# Antibody mutations against a Nocardia RNA polymerase beta subunit sequence

The site on this target, a sequence from the Nocardia DNA-directed RNA polymerase subunit beta, poses a mixed chemical problem. One antibody Fv must cover a hydrophobic helix face, pair with exposed backbone and glutamine, and accommodate a proline-rich loop carrying opposite charges side by side.

Target sequence: MSVCDFYRRVCDLPAEVNPPHLGRITLRAGRVCGLMMPAFIGSEVKAWMHRAGQQTGPVLTHPRSQRWTFLTAPDLPEDIRLFAEMSRLSVSILRAGEIALPGPGQRPGLFRAWVHPPRDPYRPQGRLVVEAIRRCAAQHTRQRWAVKAPPPVPPQAGR

Starting design: VH: QVQLVQSGAEVKKPGASVKVSCKASGYSILDHAMQWVRQAPGQGLEWMGEILAILGLTEYTENFKDRVTMTRDTSTSTVYMELSSLRSEDTAVYYCARLFSVRDGFGLFSVWGQGTLVTVSS VL: DIQMTQSPSSLSASVGDRVTITCGASENINYYLNWYQQKPGKAPKLLIYGADKLADGVPSRFSGSGSGTDFTLTISSLQPEDFATYYCQNSLIIPFTFGQGTKVEIK

The predicted pose of the binder on its target:
Amino acid sequence: MSVCDFYRRVCDLPAEVNPPHLGRITLRAGRVCGLMMPAFIGSEVKAWMHRAGQQTGPVLTHPRSQRWTFLTAPDLPEDIRLFAEMSRLSVSILRAGEIALPGPGQRPGLFRAWVHPPRDPYRPQGRLVVEAIRRCAAQHTRQRWAVKAPPPVPPQAGR
Amino acid sequence: QVQLVQSGAEVKKPGASVKVSCKASGYSILDHAMQWVRQAPGQGLEWMGEILAILGLTEYTENFKDRVTMTRDTSTSTVYMELSSLRSEDTAVYYCARLFSVRDGFGLFSVWGQGTLVTVSS
Amino acid sequence: DIQMTQSPSSLSASVGDRVTITCGASENINYYLNWYQQKPGKAPKLLIYGADKLADGVPSRFSGSGSGTDFTLTISSLQPEDFATYYCQNSLIIPFTFGQGTKVEIK
């Protein structure tokens, strides 16, 4: 079983090798969506979801841009107010296009890595992640999130 | 039909290392995470960590992260757990297991190896 | 780490008794709670997953309930084969910690 087959068949992710000659794995967003945010926001959202007894599902890290992407169900409405709210919180809603996934032959920690790897088809509803974002913002004042302290010095773990 | 078969009992001295094997049959070790759990004599179950073989990812508890290494050999459908710097309190039965049910109503099974007794004595 | 605390640590009961074992989590784990049965010299066996769902092949006299931080395993009519040690386990987040166990003994 290849890594791409694992993503498709075990995790129910719409993954494909693209381009095939480079062996890169991408997920085509649509029936799986993403919420992409600065890593420090993602860390707080993860902690809040756990305190609320919710699993995060698969979470990617993008070491170079220091962002995390939560993979979700496609339940969020196409609503300009939701889009504006998420944008003010530095959160991007990924409904289409390709999301790069970790694959074989990639240098660990340089391109994409899992904060929380998929192991089954489970993904939270996007509205649950949005609720976590809102709750974290309310506790920390939204302006302070926008100017959060400098990112931590990366250790040997993935960047 | 799914089965986990572990290597045999081991007797070790303090400071040594032990490597326990766990061979899977009836499924691919690439399909599911493999967990390791130990149980000291007369004591409860202690979750040590997991390996997600397809991705080569491991997670260890804080208590073991400096001494445990989990690896796999896909050609033999085998997962390994190596524990170094052994102490007498590491005397336990070590289990490999496929522990978790999938959410959302699929009835799932835990599959456990038969256990490997590791005895650490001076 | 989420700590799991079982009560009682042991109990004695007769065949036909209703047995109740509790498990408390130090943090909210919603429904992410499993129950296992272990007999001496054997590996544990999954009984309940997701707090209240029976694993395949488990008799209906076993049931689970609860959510959040407080969970219960119930054996409605204890059978001779049910004398064993029972463990709860957090399945929400790593580490997937176990309770200390509850030994159910005859009489």
């Amino acid at each position: 079983m290849s890594v791409c087959d694992f993503y498709r068949r075990v995790c129910d992710l719409p993954a494909e090798v693209n381009p095939p000659h480079l062996g890169r794995i991408t997920l085509r967003a649509g029936r799986v969506c993403g919420l992409m945010m600065p890593a420090f926001i993602g860390s707080e959202v993860k902690a809040w979801m756990h305190r609320a007894g919710q699993q995060t599902g698969p979470v990617l890290t993008h070491p170079r841009s220091q962002r995390w992407t939560f993979l979700t169900a496609p339940d969020l409405p196409e609503d300009i107010r939701l889009f504006a709210e998420m944008s003010r919180l530095s959160v991007s809603i990924l409904r289409a296009g390709e999301i790069a996934l970790p694959g074989p032959g990639q240098r660990p920690g340089l391109f994409r890595a899992w904060v929380h790897p998929p192991r089954d088809p489970y993904r939270p509803q996007g509205r649950l992640v949005v609720e976590a974002i809102r709750r974290c913002a309310a506790q920390h004042t939204r302006q302070r999130w926008a100017v959060k302290a400098p990112p931590p010095v990366p250790p040997q773990a993935g960047r | 039909q799914v089965q986990l078969v572990q290597s045999g009992a081991e007797v070790k001295k303090p400071g040594a290392s032990v490597k326990v094997s766990c061979k899977a049959s009836g499924y691919s070790i690439l399909d599911h995470a493999m967990q390791w759990v130990r149980q000291a004599p007369g004591q409860g179950l202690e979750w040590m960590g997991e390996i997600l073989a397809i991705l080569g990812l491991t997670e260890y508890t804080e208590n073991f992260k400096d001494r445990v290494t989990m690896t796999r050999d896909t050609s033999t459908s085998t997962v390994y757990m190596e524990l170094s710097s052994l102490r007498s309190e590491d005397t336990a039965v070590y289990y490999c297991a496929r522990l978790f049910s999938v959410r959302d109503g699929f009835g799932l099974f835990s599959v456990w190896g038969q256990g490997t007794l590791v005895t650490v004595s001076s | 780490d989420i700590q799991m605390t079982q009560s009682p640590s042991s109990l004695s009961a007769s065949v036909g008794d209703r047995v109740t074992i509790t498990c408390g989590a130090s943090e909210n784990i919603n429904y992410y709670l499993n129950w296992y049965q272990q007999k001496p010299g054997k590996a544990p066996k999954l009984l309940i997953y997701g707090a209240d769902k029976l694993a395949d092949g488990v008799p209906s006299r076993f049931s689970g309930s609860g959510s959040g931080t407080d969970f219960t395993l119930t054996i409605s009519s204890l059978q001779p084969e049910d004398f064993a040690t029972y463990y709860c386990q957090n399945s929400l987040i790593i580490p997937f910690t176990f309770g200390q166990g509850t030994k159910v003994e005859i009489k």

Numbering runs sequentially along each chain, and residues labelled heavy or light belong to the antibody. All structures and outcomes here are computed from models of the interface, not measured.

## 1. Heavy R103K

Binding after heavy R103K is predicted to be far worse than that of the starting design. Heavy Arg103 hydrogen-bonds to target Gln55 and lies against Tyr122, while the mutant has no reliable docked structure. Lysine keeps the charge, so arginine's flat, multi-donor guanidinium group probably matters here.

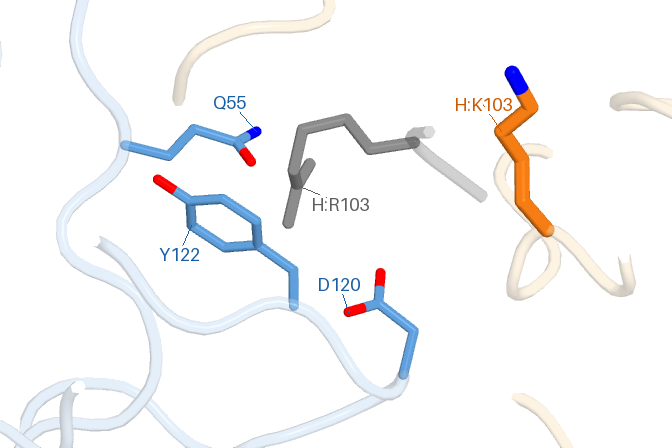
Heavy R103K overlaid on the earlier pose near target Gln55, Asp120 and Tyr122, with the old side chain gray, the new one orange and the target blue. Dashes in these pictures mark polar contacts in a single prediction; the text follows the consensus of the predictions, so the two can differ.

## 2. Heavy I54V, heavy G107L and light F96Y

Under these three mutations, the modelled interface becomes stronger, and this mutant becomes the working design. Heavy Val54 keeps isoleucine's contacts with target Val3 and Phe6. Heavy Leu107 grazes target Gln55, Arg119 and Asp120, and the added hydroxyl of light Tyr96 hydrogen-bonds to Arg119.

Elsewhere, heavy Asp31 trades target Met1 for Val10 and a salt bridge with Arg9, and heavy Ser101 settles against target Asp120. Heavy Arg103 loses its hydrogen bond and its tyrosine contact. No single mutation can be credited.

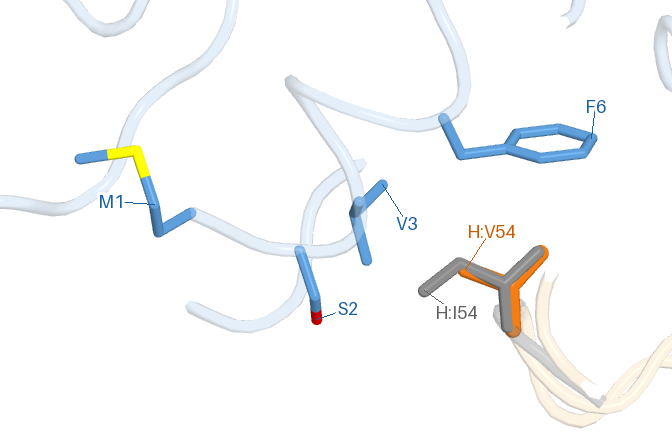
Heavy I54V beside target Met1, Val3 and Phe6.

## 3. Heavy L52I, V54G and L57I

With these mutations, the binder shows parity in predicted affinity with the working design, which stays unchanged. Heavy Gly54 gives up most contact with target Val3 and Phe6. However, heavy Ile52 adds target Phe6 and Arg119, heavy Ile57 adds Trp114, and heavy Leu55 gains Phe6 and Pro118. Neighboring aliphatic groups seem to compensate for the missing side chain.

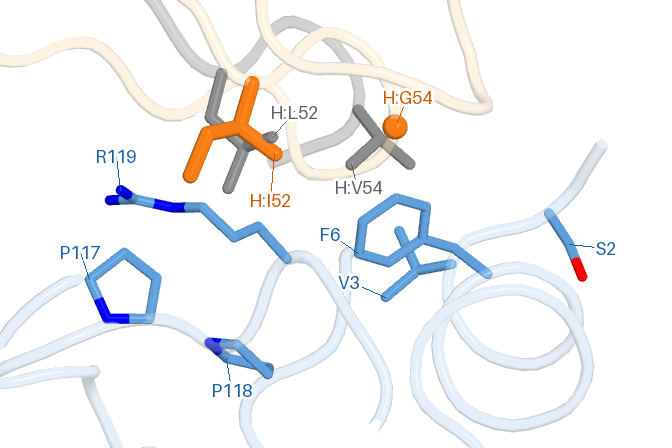
Heavy L52I and V54G with target Val3, Phe6, Pro117 and Arg119.

## 4. Heavy L52I and light L92F

Predicted binding after this pair is on par with that of the working design, so neither is kept. Heavy Ile52 rests on target Pro117, as leucine does. Light Phe92 still covers target Gly53 to Gln55, adding His50 and a backbone hydrogen bond to Gln55. The loss of heavy Asp31's salt bridge and of heavy Gly105's backbone bond to target Gln55 may offset those gains.

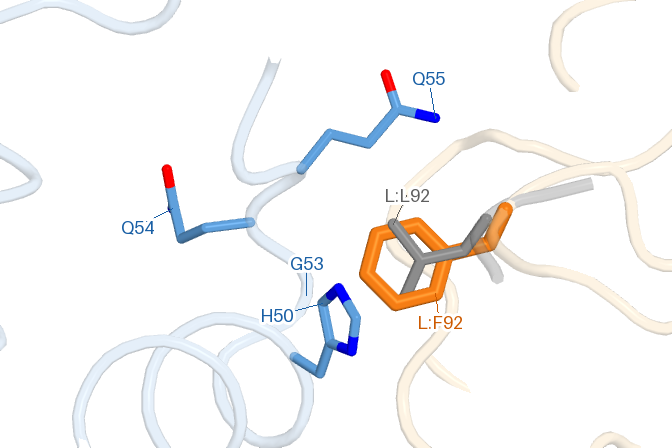
Light L92F against target His50 and Gly53 to Gln55.

## 5. Heavy E50Y and V54I

Under these mutations, the interface is expected to become far weaker, with no dependable pose. The starting design accommodates heavy Ile54, so suspicion falls on heavy Tyr50, which replaces the salt bridge to target Arg119 with a bulky neutral ring.

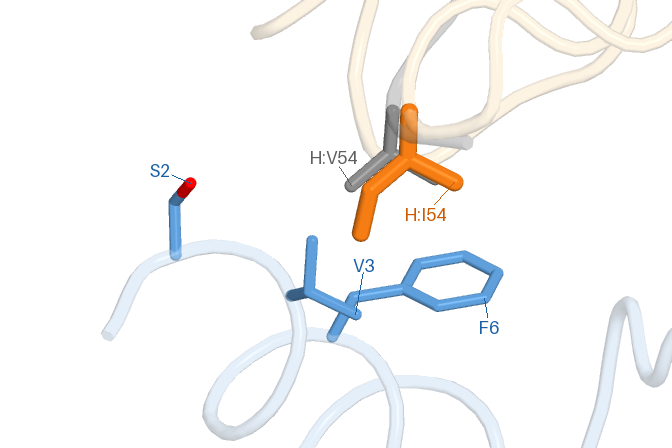
Heavy V54I overlaid on the earlier pose near target Val3 and Phe6.

## 6. Heavy S101T and light L92S

This mutant shows a large loss in predicted affinity, and its placement is uncertain. Threonine adds a branch where heavy Ser101 hydrogen-bonds to target Asp120, while light Ser92 removes the hydrophobic cover over target Gly53 to Gln55. Either could be responsible.

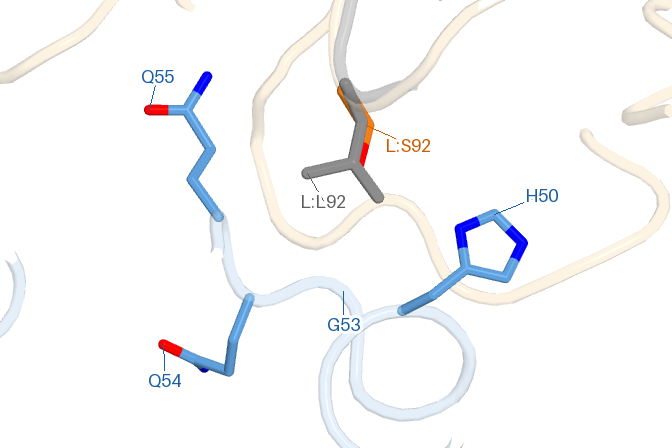
Light L92S with target His50 and Gly53 to Gln55.

## 7. Light S91T

Computed binding after light S91T matches that of the working design, and serine stays. Both residues only brush target Gln55, so the extra methyl group apparently has little to gain or disturb.

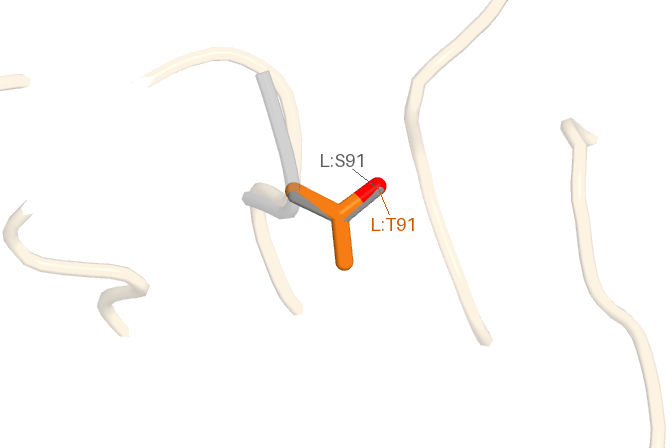
Light S91T, with no target residue close enough to draw.

## 8. Heavy V54T and G105E

Under this pair, the modelled interface becomes much weaker, and no trustworthy pose emerges. Heavy Thr54 brings a hydroxyl to the hydrophobic patch at target Val3 and Phe6. Heavy Glu105 adds bulk and charge where glycine's backbone bonds to target Gln55. Since mutant 3 tolerates glycine at heavy 54, the glutamate is the likelier cause, though it is not isolated.

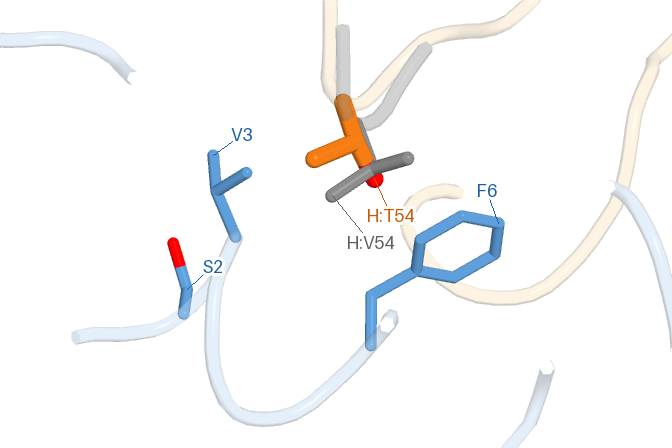
Heavy V54T overlaid on the earlier pose near target Val3 and Phe6.

## 9. Light I29V and I94T

After these mutations, predicted affinity is level with the working design, and neither is carried forward. Light Val29 loses a faint contact with target Gly53, and light Thr94 skims target Arg119 as isoleucine does. Both positions appear peripheral.

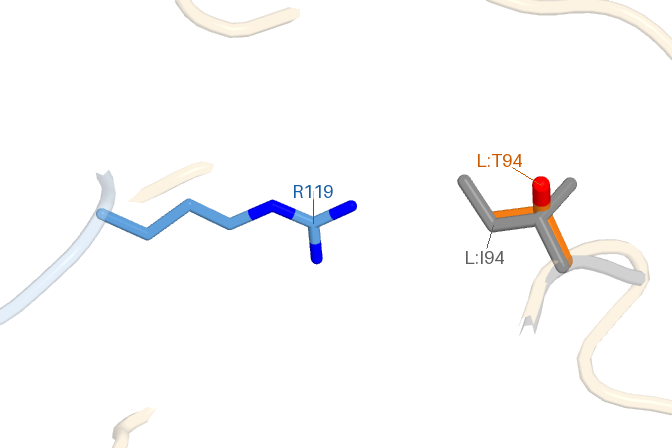
Light I94T beside target Arg119.

## 10. Heavy L55F and S101D

Binding after this pair is predicted to be far worse, with no convincing complex. Heavy Leu55 fits against target Val3 and Tyr7, where a rigid ring may crowd the helix. Heavy Asp101 swaps a hydrogen-bond donor for a negative charge beside target Asp120, which plausibly repels it.

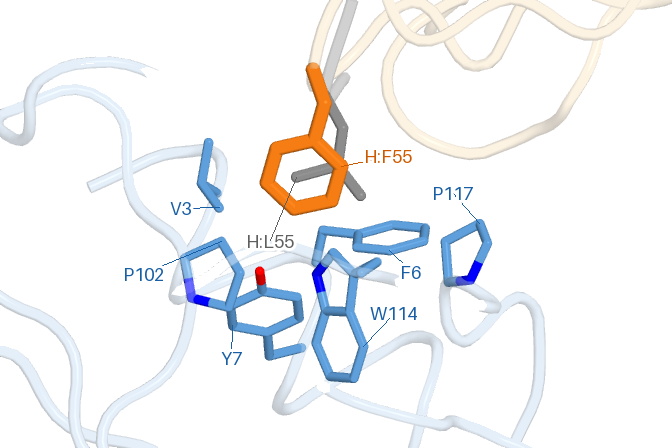
Heavy L55F overlaid on the earlier pose among target Val3, Phe6, Tyr7 and Trp114.

## 11. Heavy S101H, heavy G105D and light S91V

Under these mutations, the computed interface becomes far weaker and cannot be placed reliably. Heavy His101 is much larger than the serine facing target Asp120, and heavy Asp105 puts an acid where glycine bonds to target Gln55. Light Val91 is less suspect, because similarly shaped threonine is tolerated there.

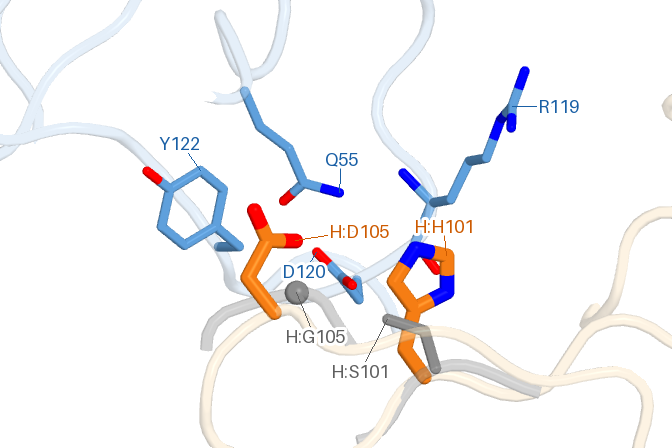
Heavy G105D and S101H overlaid on the earlier pose near target Gln55, Arg119 and Asp120.

## 12. Heavy E50D, light N30R and light L92S

This mutant shows a steep loss in predicted affinity and has no well-defined pose. Heavy Asp50 may be too short to reach target Arg119. Light Arg30 replaces an asparagine bonded to the backbone of target Gly53, and light Ser92 again strips cover from that loop. Their separate costs are unknown.

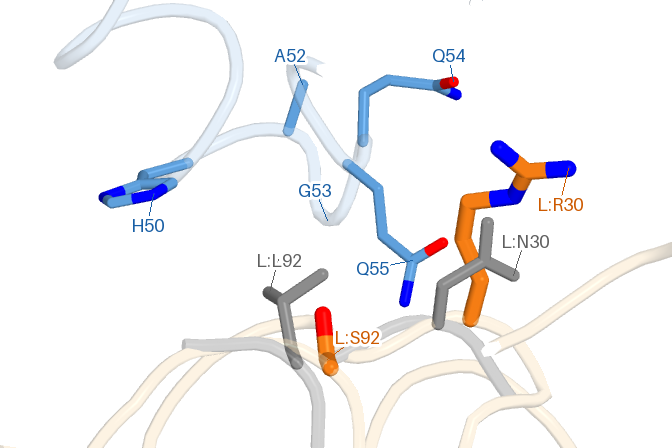
Light N30R and L92S with target His50 and Ala52 to Gln55.

## 13. Heavy S101V and light N28W

Predicted binding after this pair is much worse than that of the working design, and the docking is uncertain. Heavy Val101 lacks serine's hydroxyl for target Asp120. Light Trp28 substitutes a large ring for the amide bonded to the backbone of target Ala52. Either change may disrupt a close polar fit.

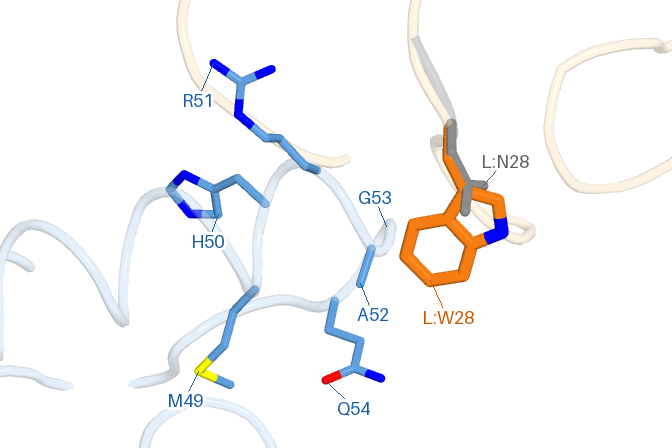
Light N28W overlaid on the earlier pose near target His50 to Gly53.

## 14. Heavy S28D and D31A

Under these mutations, the modelled interface becomes stronger, and both enter the working design. Heavy Asp28 hydrogen-bonds to the backbone of target Met1, where serine makes no lasting contact. Heavy Ala31 gives up target Arg9 and Val10 to rest on Met1, and heavy Leu52 gains target Phe6. Together, these contacts apparently outweigh the lost salt bridge.

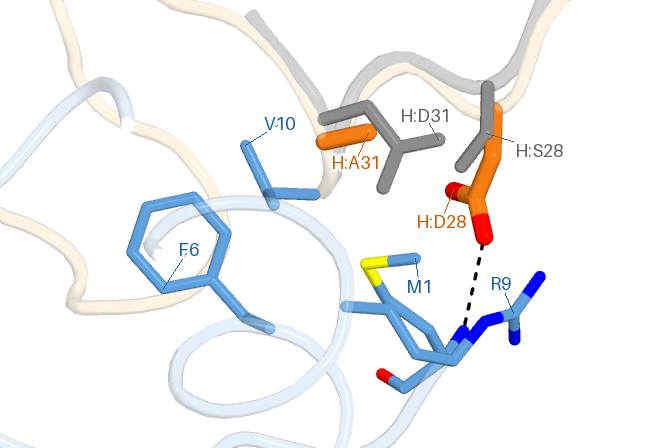
Heavy D31A and S28D with target Met1, Phe6, Arg9 and Val10.

## 15. Heavy D104P

After heavy D104P, the binder shows a gain in predicted affinity, and proline joins the working design. The aspartate has no stable target contact, whereas proline's ring sits against target Pro121 and Tyr122. Heavy Gly105 gains a backbone hydrogen bond to target Asp120, and heavy Leu107 closes against that residue. Proline may help both by stiffening CDR-H3 and by removing an acid near the target's own.

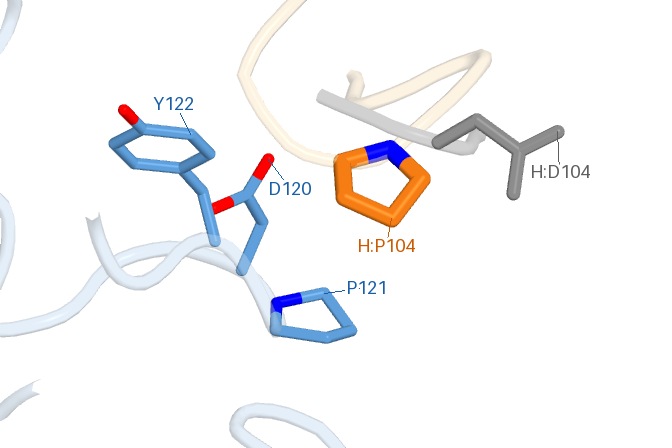
Heavy D104P against target Asp120, Pro121 and Tyr122.

## 16. Heavy S101N

Computed binding after heavy S101N is on par with that of the working design, so serine remains. Asparagine still touches target Asp120 but loses the hydrogen bond. That bond therefore seems dispensable here, and the earlier losses involving heavy 101 may instead reflect shape, charge or the accompanying mutations.

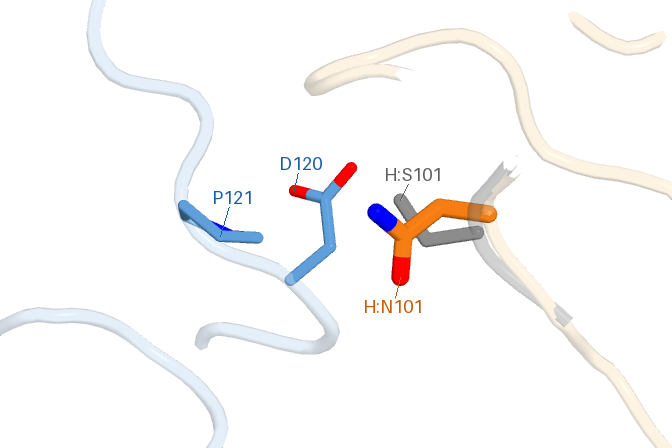
Heavy S101N beside target Asp120 and Pro121.

## What this target wants

The best design is mutant 15, predicted to bind far better than the start and with a confidently modelled interface. It carries heavy S28D, D31A, I54V, D104P and G107L, plus light F96Y.

Final design: VH: QVQLVQSGAEVKKPGASVKVSCKASGYDILAHAMQWVRQAPGQGLEWMGEILAVLGLTEYTENFKDRVTMTRDTSTSTVYMELSSLRSEDTAVYYCARLFSVRPGFLLFSVWGQGTLVTVSS VL: DIQMTQSPSSLSASVGDRVTITCGASENINYYLNWYQQKPGKAPKLLIYGADKLADGVPSRFSGSGSGTDFTLTISSLQPEDFATYYCQNSLIIPYTFGQGTKVEIK

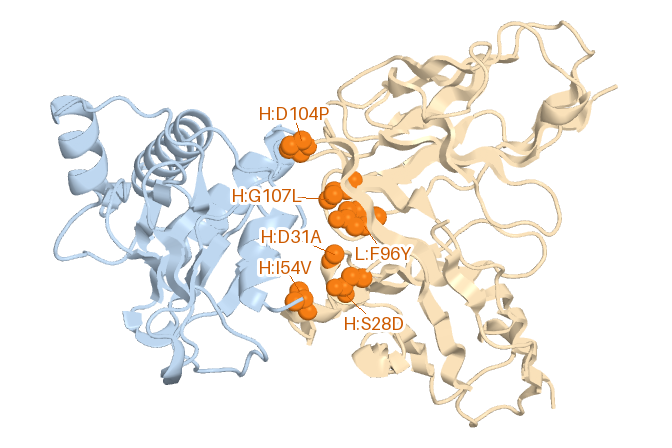
The final complex, with the target pale blue, the binder pale orange and side chains changed from the start as orange spheres.

The predictions favor aliphatic residues at heavy 52, 54, 55 and 57 over target Val3, Phe6, Tyr7, Trp114 and Pro117. At target Met1, they favor heavy Asp28 bonding to the backbone, with heavy Leu30 and Ala31 providing cover.

The target's Arg119 to Tyr122 loop is best served by glutamate at heavy 50, a small neutral polar residue at heavy 101, proline at heavy 104 and leucine at heavy 107. Heavy Gly105 links target Asp120 and Gln55 through its backbone. Along target His50 to Gln55, the models favor light Asn28 and Asn30 for backbone bonds, with light Tyr32, Leu92 and Ile93 for packing.

The predictions argue against lysine at heavy 103, although arginine's original contacts do not persist. More tentatively, since the evidence comes from combined mutations, they disfavor replacing heavy Glu50 or the two light-chain asparagines, enlarging heavy Leu55, shrinking light Leu92 to serine, or placing acids at heavy 101 and 105.